Reading the interface of a minibinder against a BTB domain-containing protein

The starting design is an 81-residue minibinder that rests its fourth helix, with help from its first, on a helical patch of a BTB domain-containing protein from Trichonephila inaurata madagascariensis. All structures and binding changes here are computed predictions, not measurements.

Target sequence: MHLNSTRILKENLESLYKENLLCDTNLKTKTGSFPAHKSIHSARSTVFKEMFTHNMKEKNTEYVYMEDLNDDTVQRLLQFIYTATLLDLQWDSACNLYAAADKYEIPSLKSECSSFFKDCSSHYKSL

Starting binder: MEEIKKELLEFIDRYPLNSSDRPFKEKMKEVVRNSKSVSELKRAVEELKEVAKYYSPLAKILADILLIRLEARAEEEERKQ

Co-folded model of the target and the binder:
Amino acid sequence: MHLNSTRILKENLESLYKENLLCDTNLKTKTGSFPAHKSIHSARSTVFKEMFTHNMKEKNTEYVYMEDLNDDTVQRLLQFIYTATLLDLQWDSACNLYAAADKYEIPSLKSECSSFFKDCSSHYKSL
Amino acid sequence: MEEIKKELLEFIDRYPLNSSDRPFKEKMKEVVRNSKSVSELKRAVEELKEVAKYYSPLAKILADILLIRLEARAEEEERKQ
């Protein structure tokens, strides 16, 4: 029973993100817009936490501009923030995601990307 | 040693640094080419990381990833002993 509670929680949070339910901010890239939840991002990222708790009254946080990130990186960031999962990483996507994790101070994401960099070499050589 | 150098040089070339970071990129490549051991290369990359603060944030990230790879390679070589 307890083992299934974590899976169900991840599925419920993923539904909020995928169905755009109760969103109160938008992550903007040069090419896309991604509805999101301030509270969930603040729980996972120190940078978002400071952004949404210090600037809410006077600064419009309806949009968070992420011009340096492409849509693939933002989508992977969102998947990780809401579900703690990373799927189908490749070297270039992991590099982009590591940079995003550093910028937004998400230590668990940096750790996952670091593990990918370490394991990729071992996997490649295990032919 | 030559295999890790080839890997890192290819990665440095693909890594998306800003044009203002080009001196850092070229210095990093020079360090990789000239180093004679994994230990020497790690120290040289650590030294370059110290100056990454004078470049874009991506310069620090490049140095971080190189160090992660070098640590993994050093551990792999110890296992083969």

The binder's Ile61, Ile65 and Ile68 cover a surface around target Cys95, Tyr98 and Phe117, while its Arg14 and Lys60 form salt bridges with target Asp92 and Asp102, respectively. Each mutant is made from, and compared with, the best design so far, called the baseline.

Is Phe11 to Asp predicted to strengthen or weaken binding? Prediction: Neither; it stays about the same. In the first helix, Phe11 lies against target Trp91 and Cys95. The small, charged aspartate keeps only Trp91, while binder Arg69 picks up target Cys120. The ring seems dispensable, but the baseline stands.

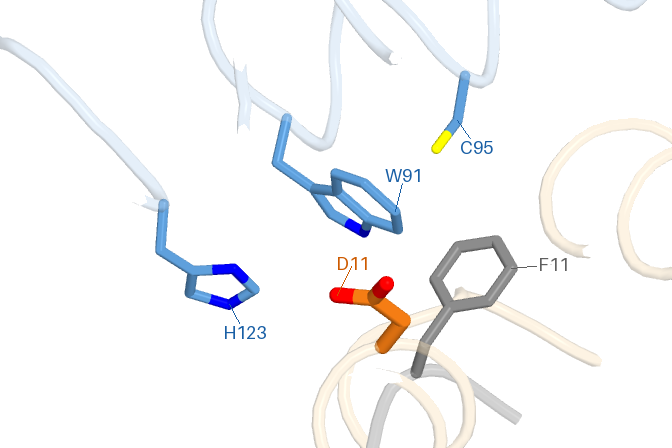
Phe11 to Asp, with the old side chain gray, the new one orange, and target Trp91, Cys95 and His123 blue. Here and below, any dashes link polar atoms that lie close in one sampled model; the text follows the consensus of the predictions, so the two can differ.

Do Asp64 to Tyr and Glu76 to Asp together help or harm modelled binding? Prediction: They harm it greatly. Both lie in the fourth helix, where Asp64 meets target Tyr98 and Glu76 has no lasting partner. The mutant cannot be placed reliably. A bulky ring may crowd Tyr98, though this pair does not separate the two effects.

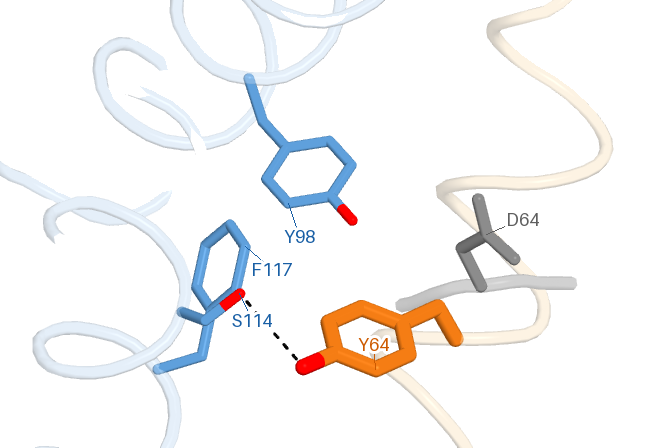
Asp64 to Tyr, with target Tyr98, Ser114 and Phe117.

Do Phe11 to Met and Ile68 to Tyr improve the fit at the interface? Prediction: No, computed binding worsens. Phe11 contacts target Trp91 and Cys95, and Ile68, in the fourth helix, nestles among target Tyr98, Ser114, Phe117 and Lys118. With both changed, the binder's position becomes uncertain, and either mutation could be responsible.

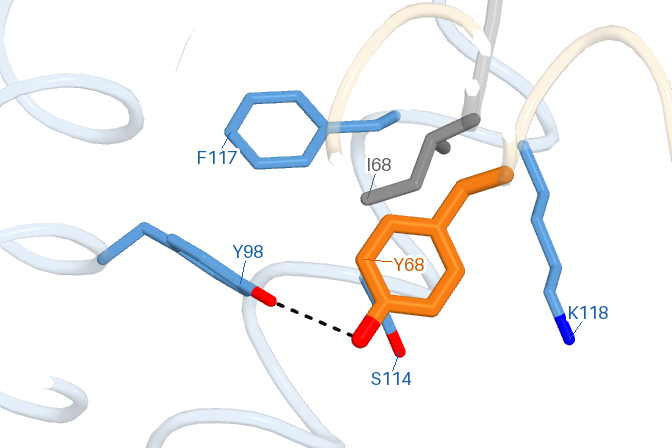
Ile68 to Tyr, with target Tyr98, Ser114, Phe117 and Lys118.

Is Lys60 to Arg expected to tighten or loosen binding? Prediction: Neither, and lysine stays. Both positive side chains reach from the fourth helix to form a salt bridge with target Asp102, and both sit near the like charge of target Lys110. Attraction and repulsion appear little altered.

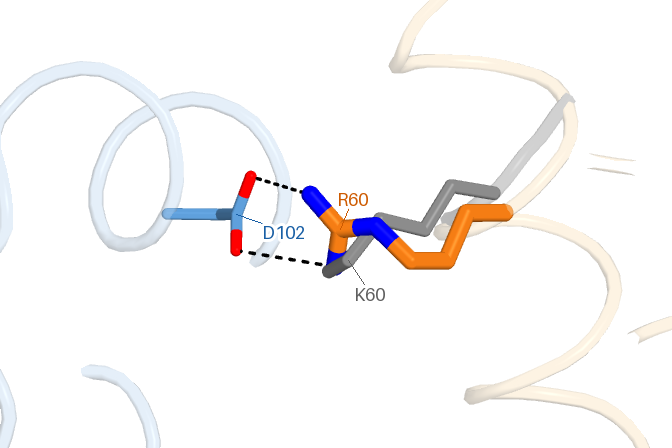
Lys60 to Arg, with target Asp102.

Put plainly, does Ile65 to Thr help or harm? Prediction: It harms modelled binding severely. Ile65 presses from the fourth helix against target Cys95 and Phe117, whereas the mutant has no dependable placement. Threonine is smaller and polar, so it probably covers this greasy patch poorly.

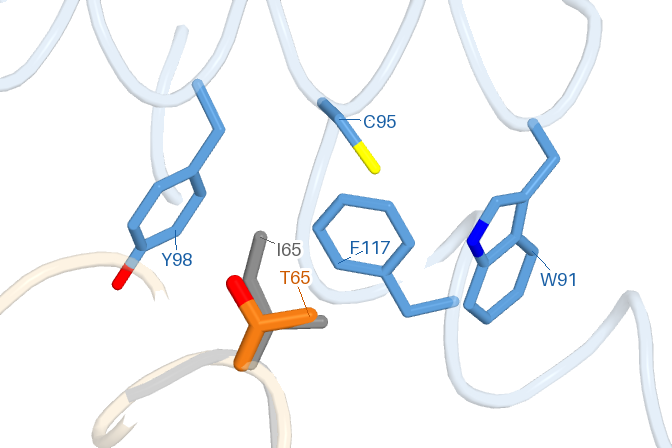
Ile65 to Thr laid onto the earlier design's pose, with target Trp91, Cys95, Tyr98 and Phe117.

Does Pro16 to Lys make a better match for the target? Prediction: Yes, computed binding improves, and Lys16 enters the baseline. Neither residue at this loop position holds a contact with the target, so the contacts do not explain the gain. Removing proline's backbone restraint might let the loop settle differently.

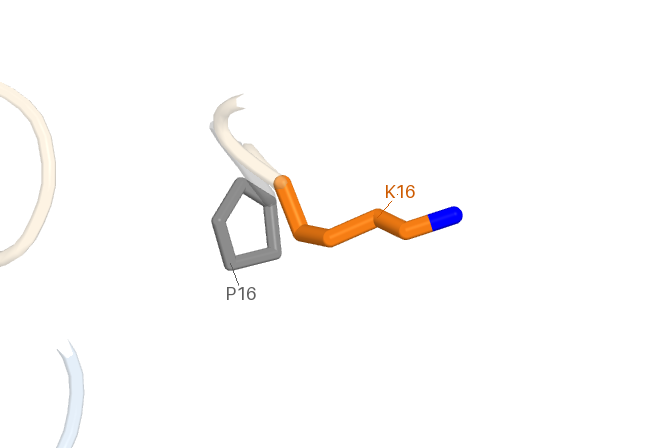
Pro16 to Lys, with no target residue close enough to draw.

Is Glu76 to Asp predicted to strengthen or weaken binding? Prediction: Neither, so glutamate remains. The mutation shortens an acidic side chain that has no regular target partner before or after. This suggests that Tyr64 was the trouble in the earlier pair, although the baseline has since changed.

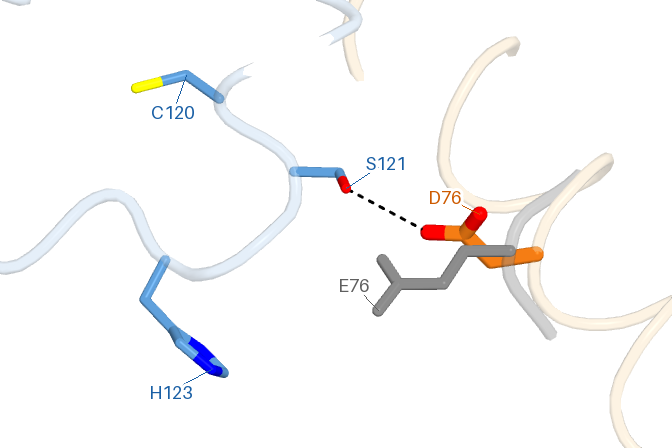
Glu76 to Asp, with target Cys120, Ser121 and His123.

With Lys16 present, does Phe11 to Asp help or harm modelled binding? Prediction: Neither, really, and it is set aside. Position 11 again keeps target Trp91 and gives up Cys95. Binder Ile65 now reaches target Trp91, and binder Arg69 leans on target Phe117, which may offset the missing ring.

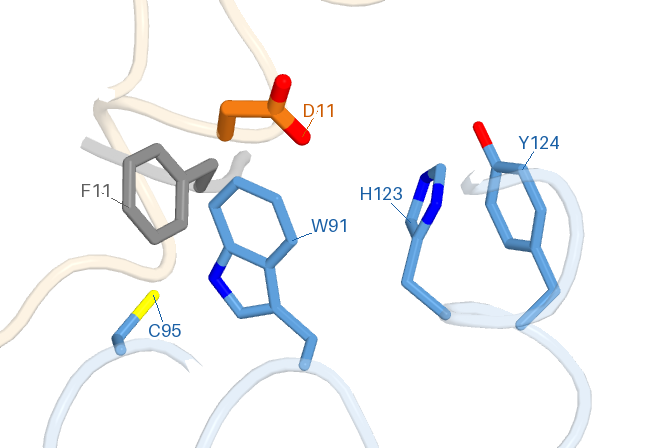
Phe11 to Asp, with target Trp91, Cys95, His123 and Tyr124.

Does Glu76 to His improve complementarity? Prediction: No, computed binding is essentially unchanged, and the baseline holds. Histidine removes the negative charge but, like glutamate, finds no consistent partner on the target. The position seems tolerant in this background.

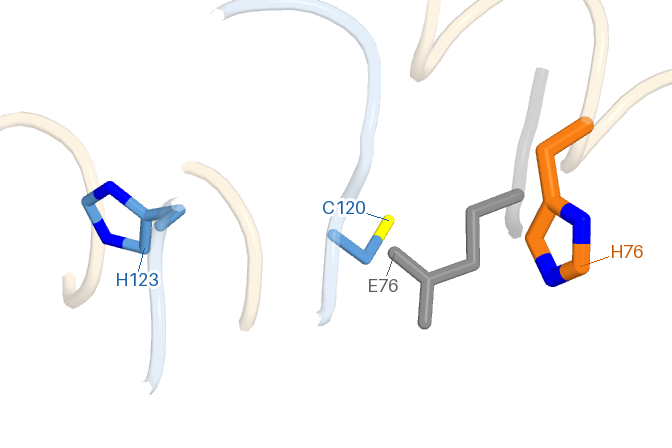
Glu76 to His, with target Cys120 and His123.

Is Glu3 to Asp expected to strengthen or weaken binding? Prediction: It strengthens it, and Asp3 joins Lys16 in the baseline. This side chain, early in the first helix, keeps its charge and becomes one carbon shorter. Neither version steadily engages the target, leaving the gain unexplained by contacts.

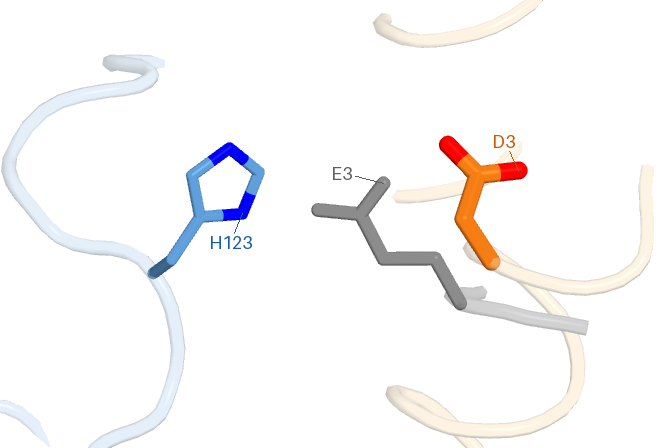
Glu3 to Asp, with target His123.

Does Arg69 to Lys help or harm modelled binding? Prediction: It harms it. In this baseline, Arg69 extends from the fourth helix to touch target Trp91 and hydrogen bond to the backbone of target Phe117. Lysine only grazes target Phe117, Cys120 and Ser121. In this setting, positive charge alone seems not to replace arginine's longer reach and broad tip.

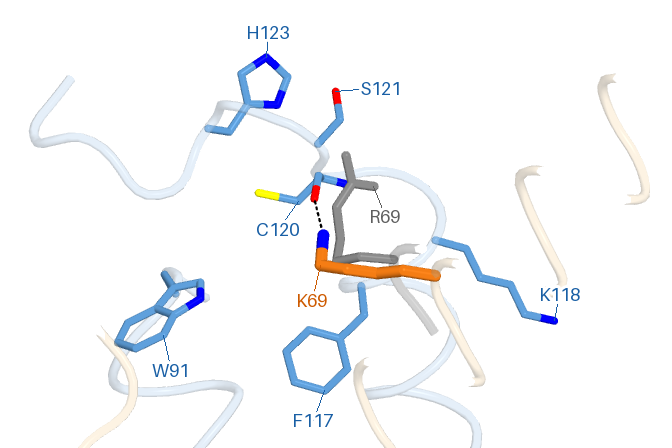
Arg69 to Lys, with target Trp91, Phe117, Cys120 and Ser121 among the residues drawn.

Does Lys80 to Ala improve the fit? Prediction: No, computed binding hardly moves, and lysine is retained. Near the end of the fourth helix, neither residue maintains contact with the target, which is probably why losing length and charge matters little.

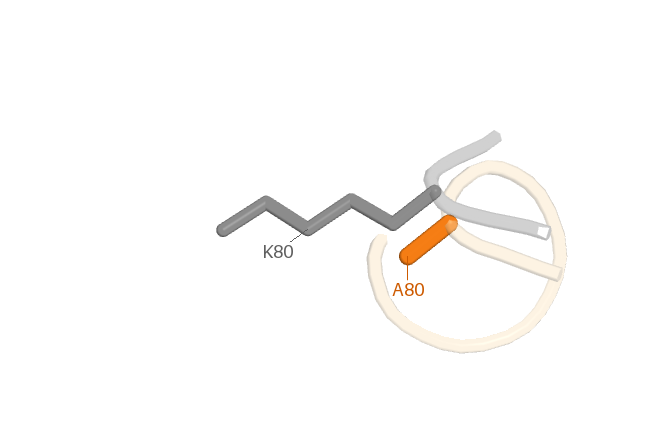
Lys80 to Ala, with no target residue near enough to show.

Is Pro57 to Thr predicted to strengthen or weaken binding? Prediction: It weakens it. Neither residue has a stable target contact, so the interface offers no direct explanation. Proline often suits the start of a helix, and here it may help position the fourth.

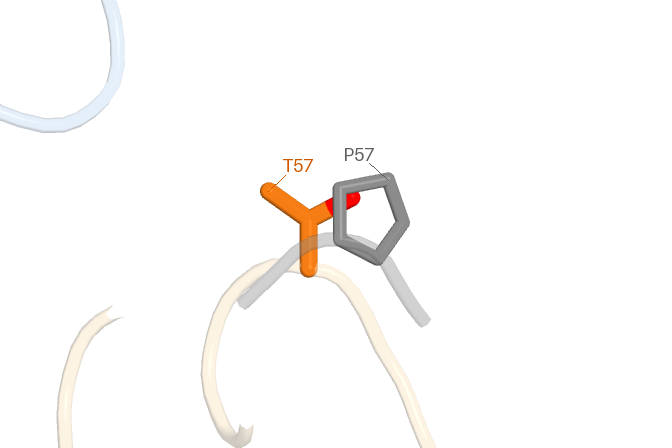
Pro57 to Thr, with no target residue in drawing range.

Do Glu10 to Arg and Arg69 to Lys help or harm modelled binding? Prediction: They harm it. Position 10, in the first helix, loses its contact with target Tyr124, and Lys69 again merely brushes the target. Binder Arg14 gains target Trp91 and binder Lys60 escapes the like charge of target Lys110, apparently without making up the difference. Since Lys69 alone is unfavorable here, the role of Arg10 is unclear.

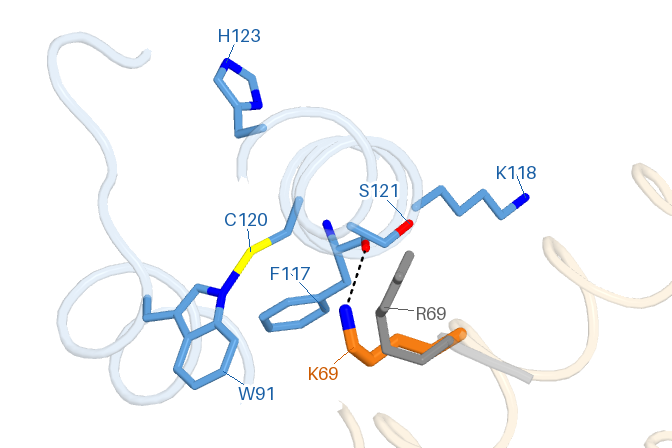
Arg69 to Lys, with nearby target residues including Trp91, Phe117, Cys120 and Ser121.

Do Ile61 to Val and Arg69 to Lys improve complementarity? Prediction: No, computed binding worsens. In the fourth helix, the smaller valine preserves isoleucine's contacts with target Tyr98, Ala99 and Asp102. Lys69 keeps the hydrogen bond to the target's Phe117 backbone but loses Trp91, which binder Arg14 now touches. That bond seems insufficient to protect the pair, and valine's own effect is unresolved.

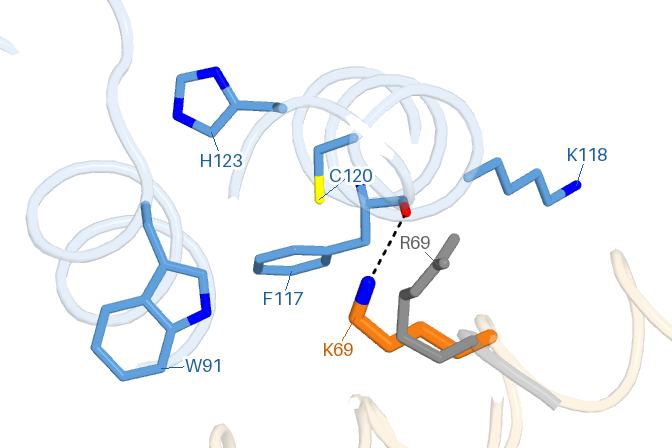
Arg69 to Lys, with target Trp91, Phe117, Lys118, Cys120 and His123.

Is Asp64 to Leu expected to tighten or loosen binding? Prediction: It loosens it sharply. In this baseline, Asp64 rests against target Tyr98 and hydrogen bonds to it, despite the nearby negative charge of target Asp102. With leucine, no trustworthy bound arrangement emerges. Taken with the Tyr64 mutant, this suggests that a small polar residue suits the site better than a bulkier, greasier one.

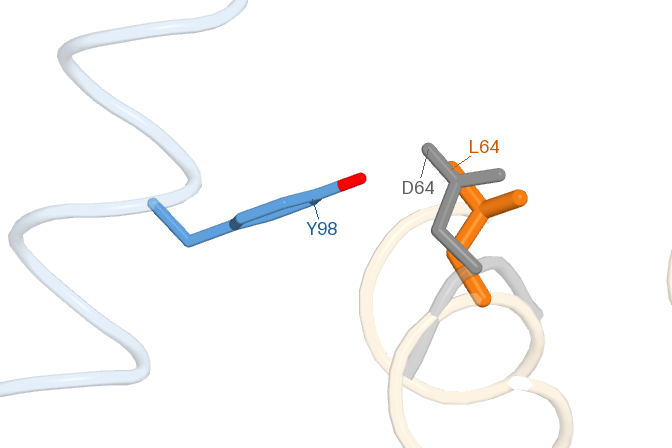
Asp64 to Leu, with target Tyr98.

Do Phe11 to Asp and Arg69 to Lys help or harm modelled binding? Prediction: They help, and both enter the baseline. Asp11 keeps target Trp91 but releases Cys95. Lys69 exchanges arginine's Trp91 contact and backbone hydrogen bond for a seat against target Phe117 and Ser121. Elsewhere, binder Glu7 touches and hydrogen bonds to target Ser121, binder Arg14 meets target Trp91, and binder Lys60 is no longer close to target Lys110.

Lys69 alone is unfavorable on the same baseline, and Asp11 alone is neutral on earlier ones. Their effects therefore seem to depend on context, perhaps because removing the ring lets the first helix settle differently.

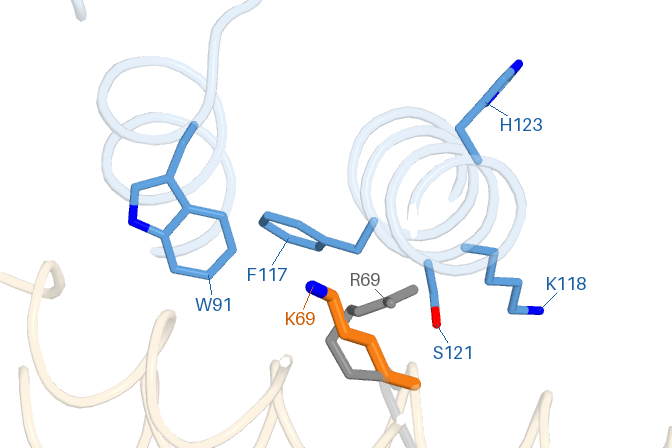
Arg69 to Lys, with target Trp91, Phe117, Lys118, Ser121 and His123.

Does Ile68 to Tyr by itself improve the fit? Prediction: No, computed binding becomes much worse. Isoleucine fills the space among target Tyr98, Ser114, Phe117 and Lys118, while the tyrosine mutant cannot be positioned with confidence. The ring is probably too large, which also fits the earlier pair containing it.

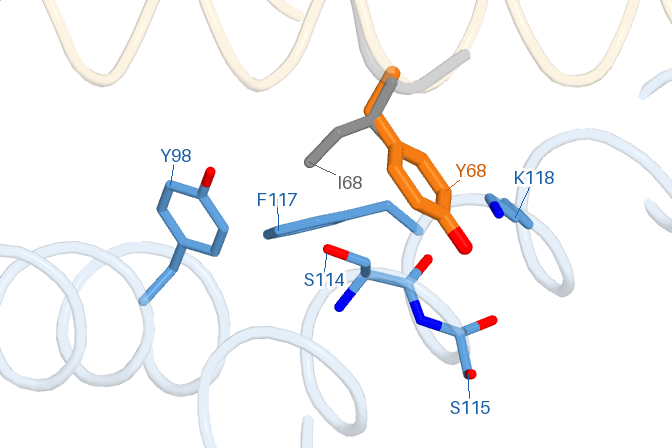
Ile68 to Tyr laid onto the earlier design's pose, with target Tyr98, Ser114, Ser115, Phe117 and Lys118.

The best design overall carries Glu3 to Asp, Phe11 to Asp, Pro16 to Lys and Arg69 to Lys. Its predicted binding is far better than that of the start, with moderate confidence in the modelled interface.

Final binder: MEDIKKELLEDIDRYKLNSSDRPFKEKMKEVVRNSKSVSELKRAVEELKEVAKYYSPLAKILADILLIKLEARAEEEERKQ

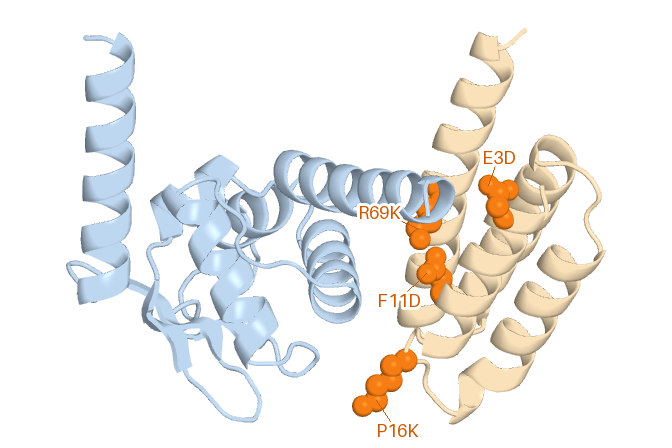
The final complex, with the target pale blue, the binder pale orange and the side chains that differ from the start as orange spheres.

Against this target, the predictions favor a helix with a ridge of branched hydrophobic side chains: binder Ile61 on target Tyr98 and Ala99, Ile65 on target Trp91, Cys95 and Phe117, and Ile68 among target Tyr98, Ser114, Phe117 and Lys118. Beside the ridge, they favor the small, polar Asp64 against target Tyr98, and accept lysine or arginine at binder position 60 opposite target Asp102.

At the edges, the preferred model sets binder Glu7 against target Ser121 and Tyr124, binder Asp11 and Arg14 against target Trp91, and binder Tyr15 against target Cys95. Binder Glu76 forms a salt bridge with target Lys125, though earlier baselines tolerate changes there. The predictions also favor Asp3, Lys16 and Pro57 in the binder, for reasons the contacts do not reveal. They argue against a small polar residue at 65, a large ring at 68, greasy bulk at 64, and Lys69 unless Asp11 accompanies it.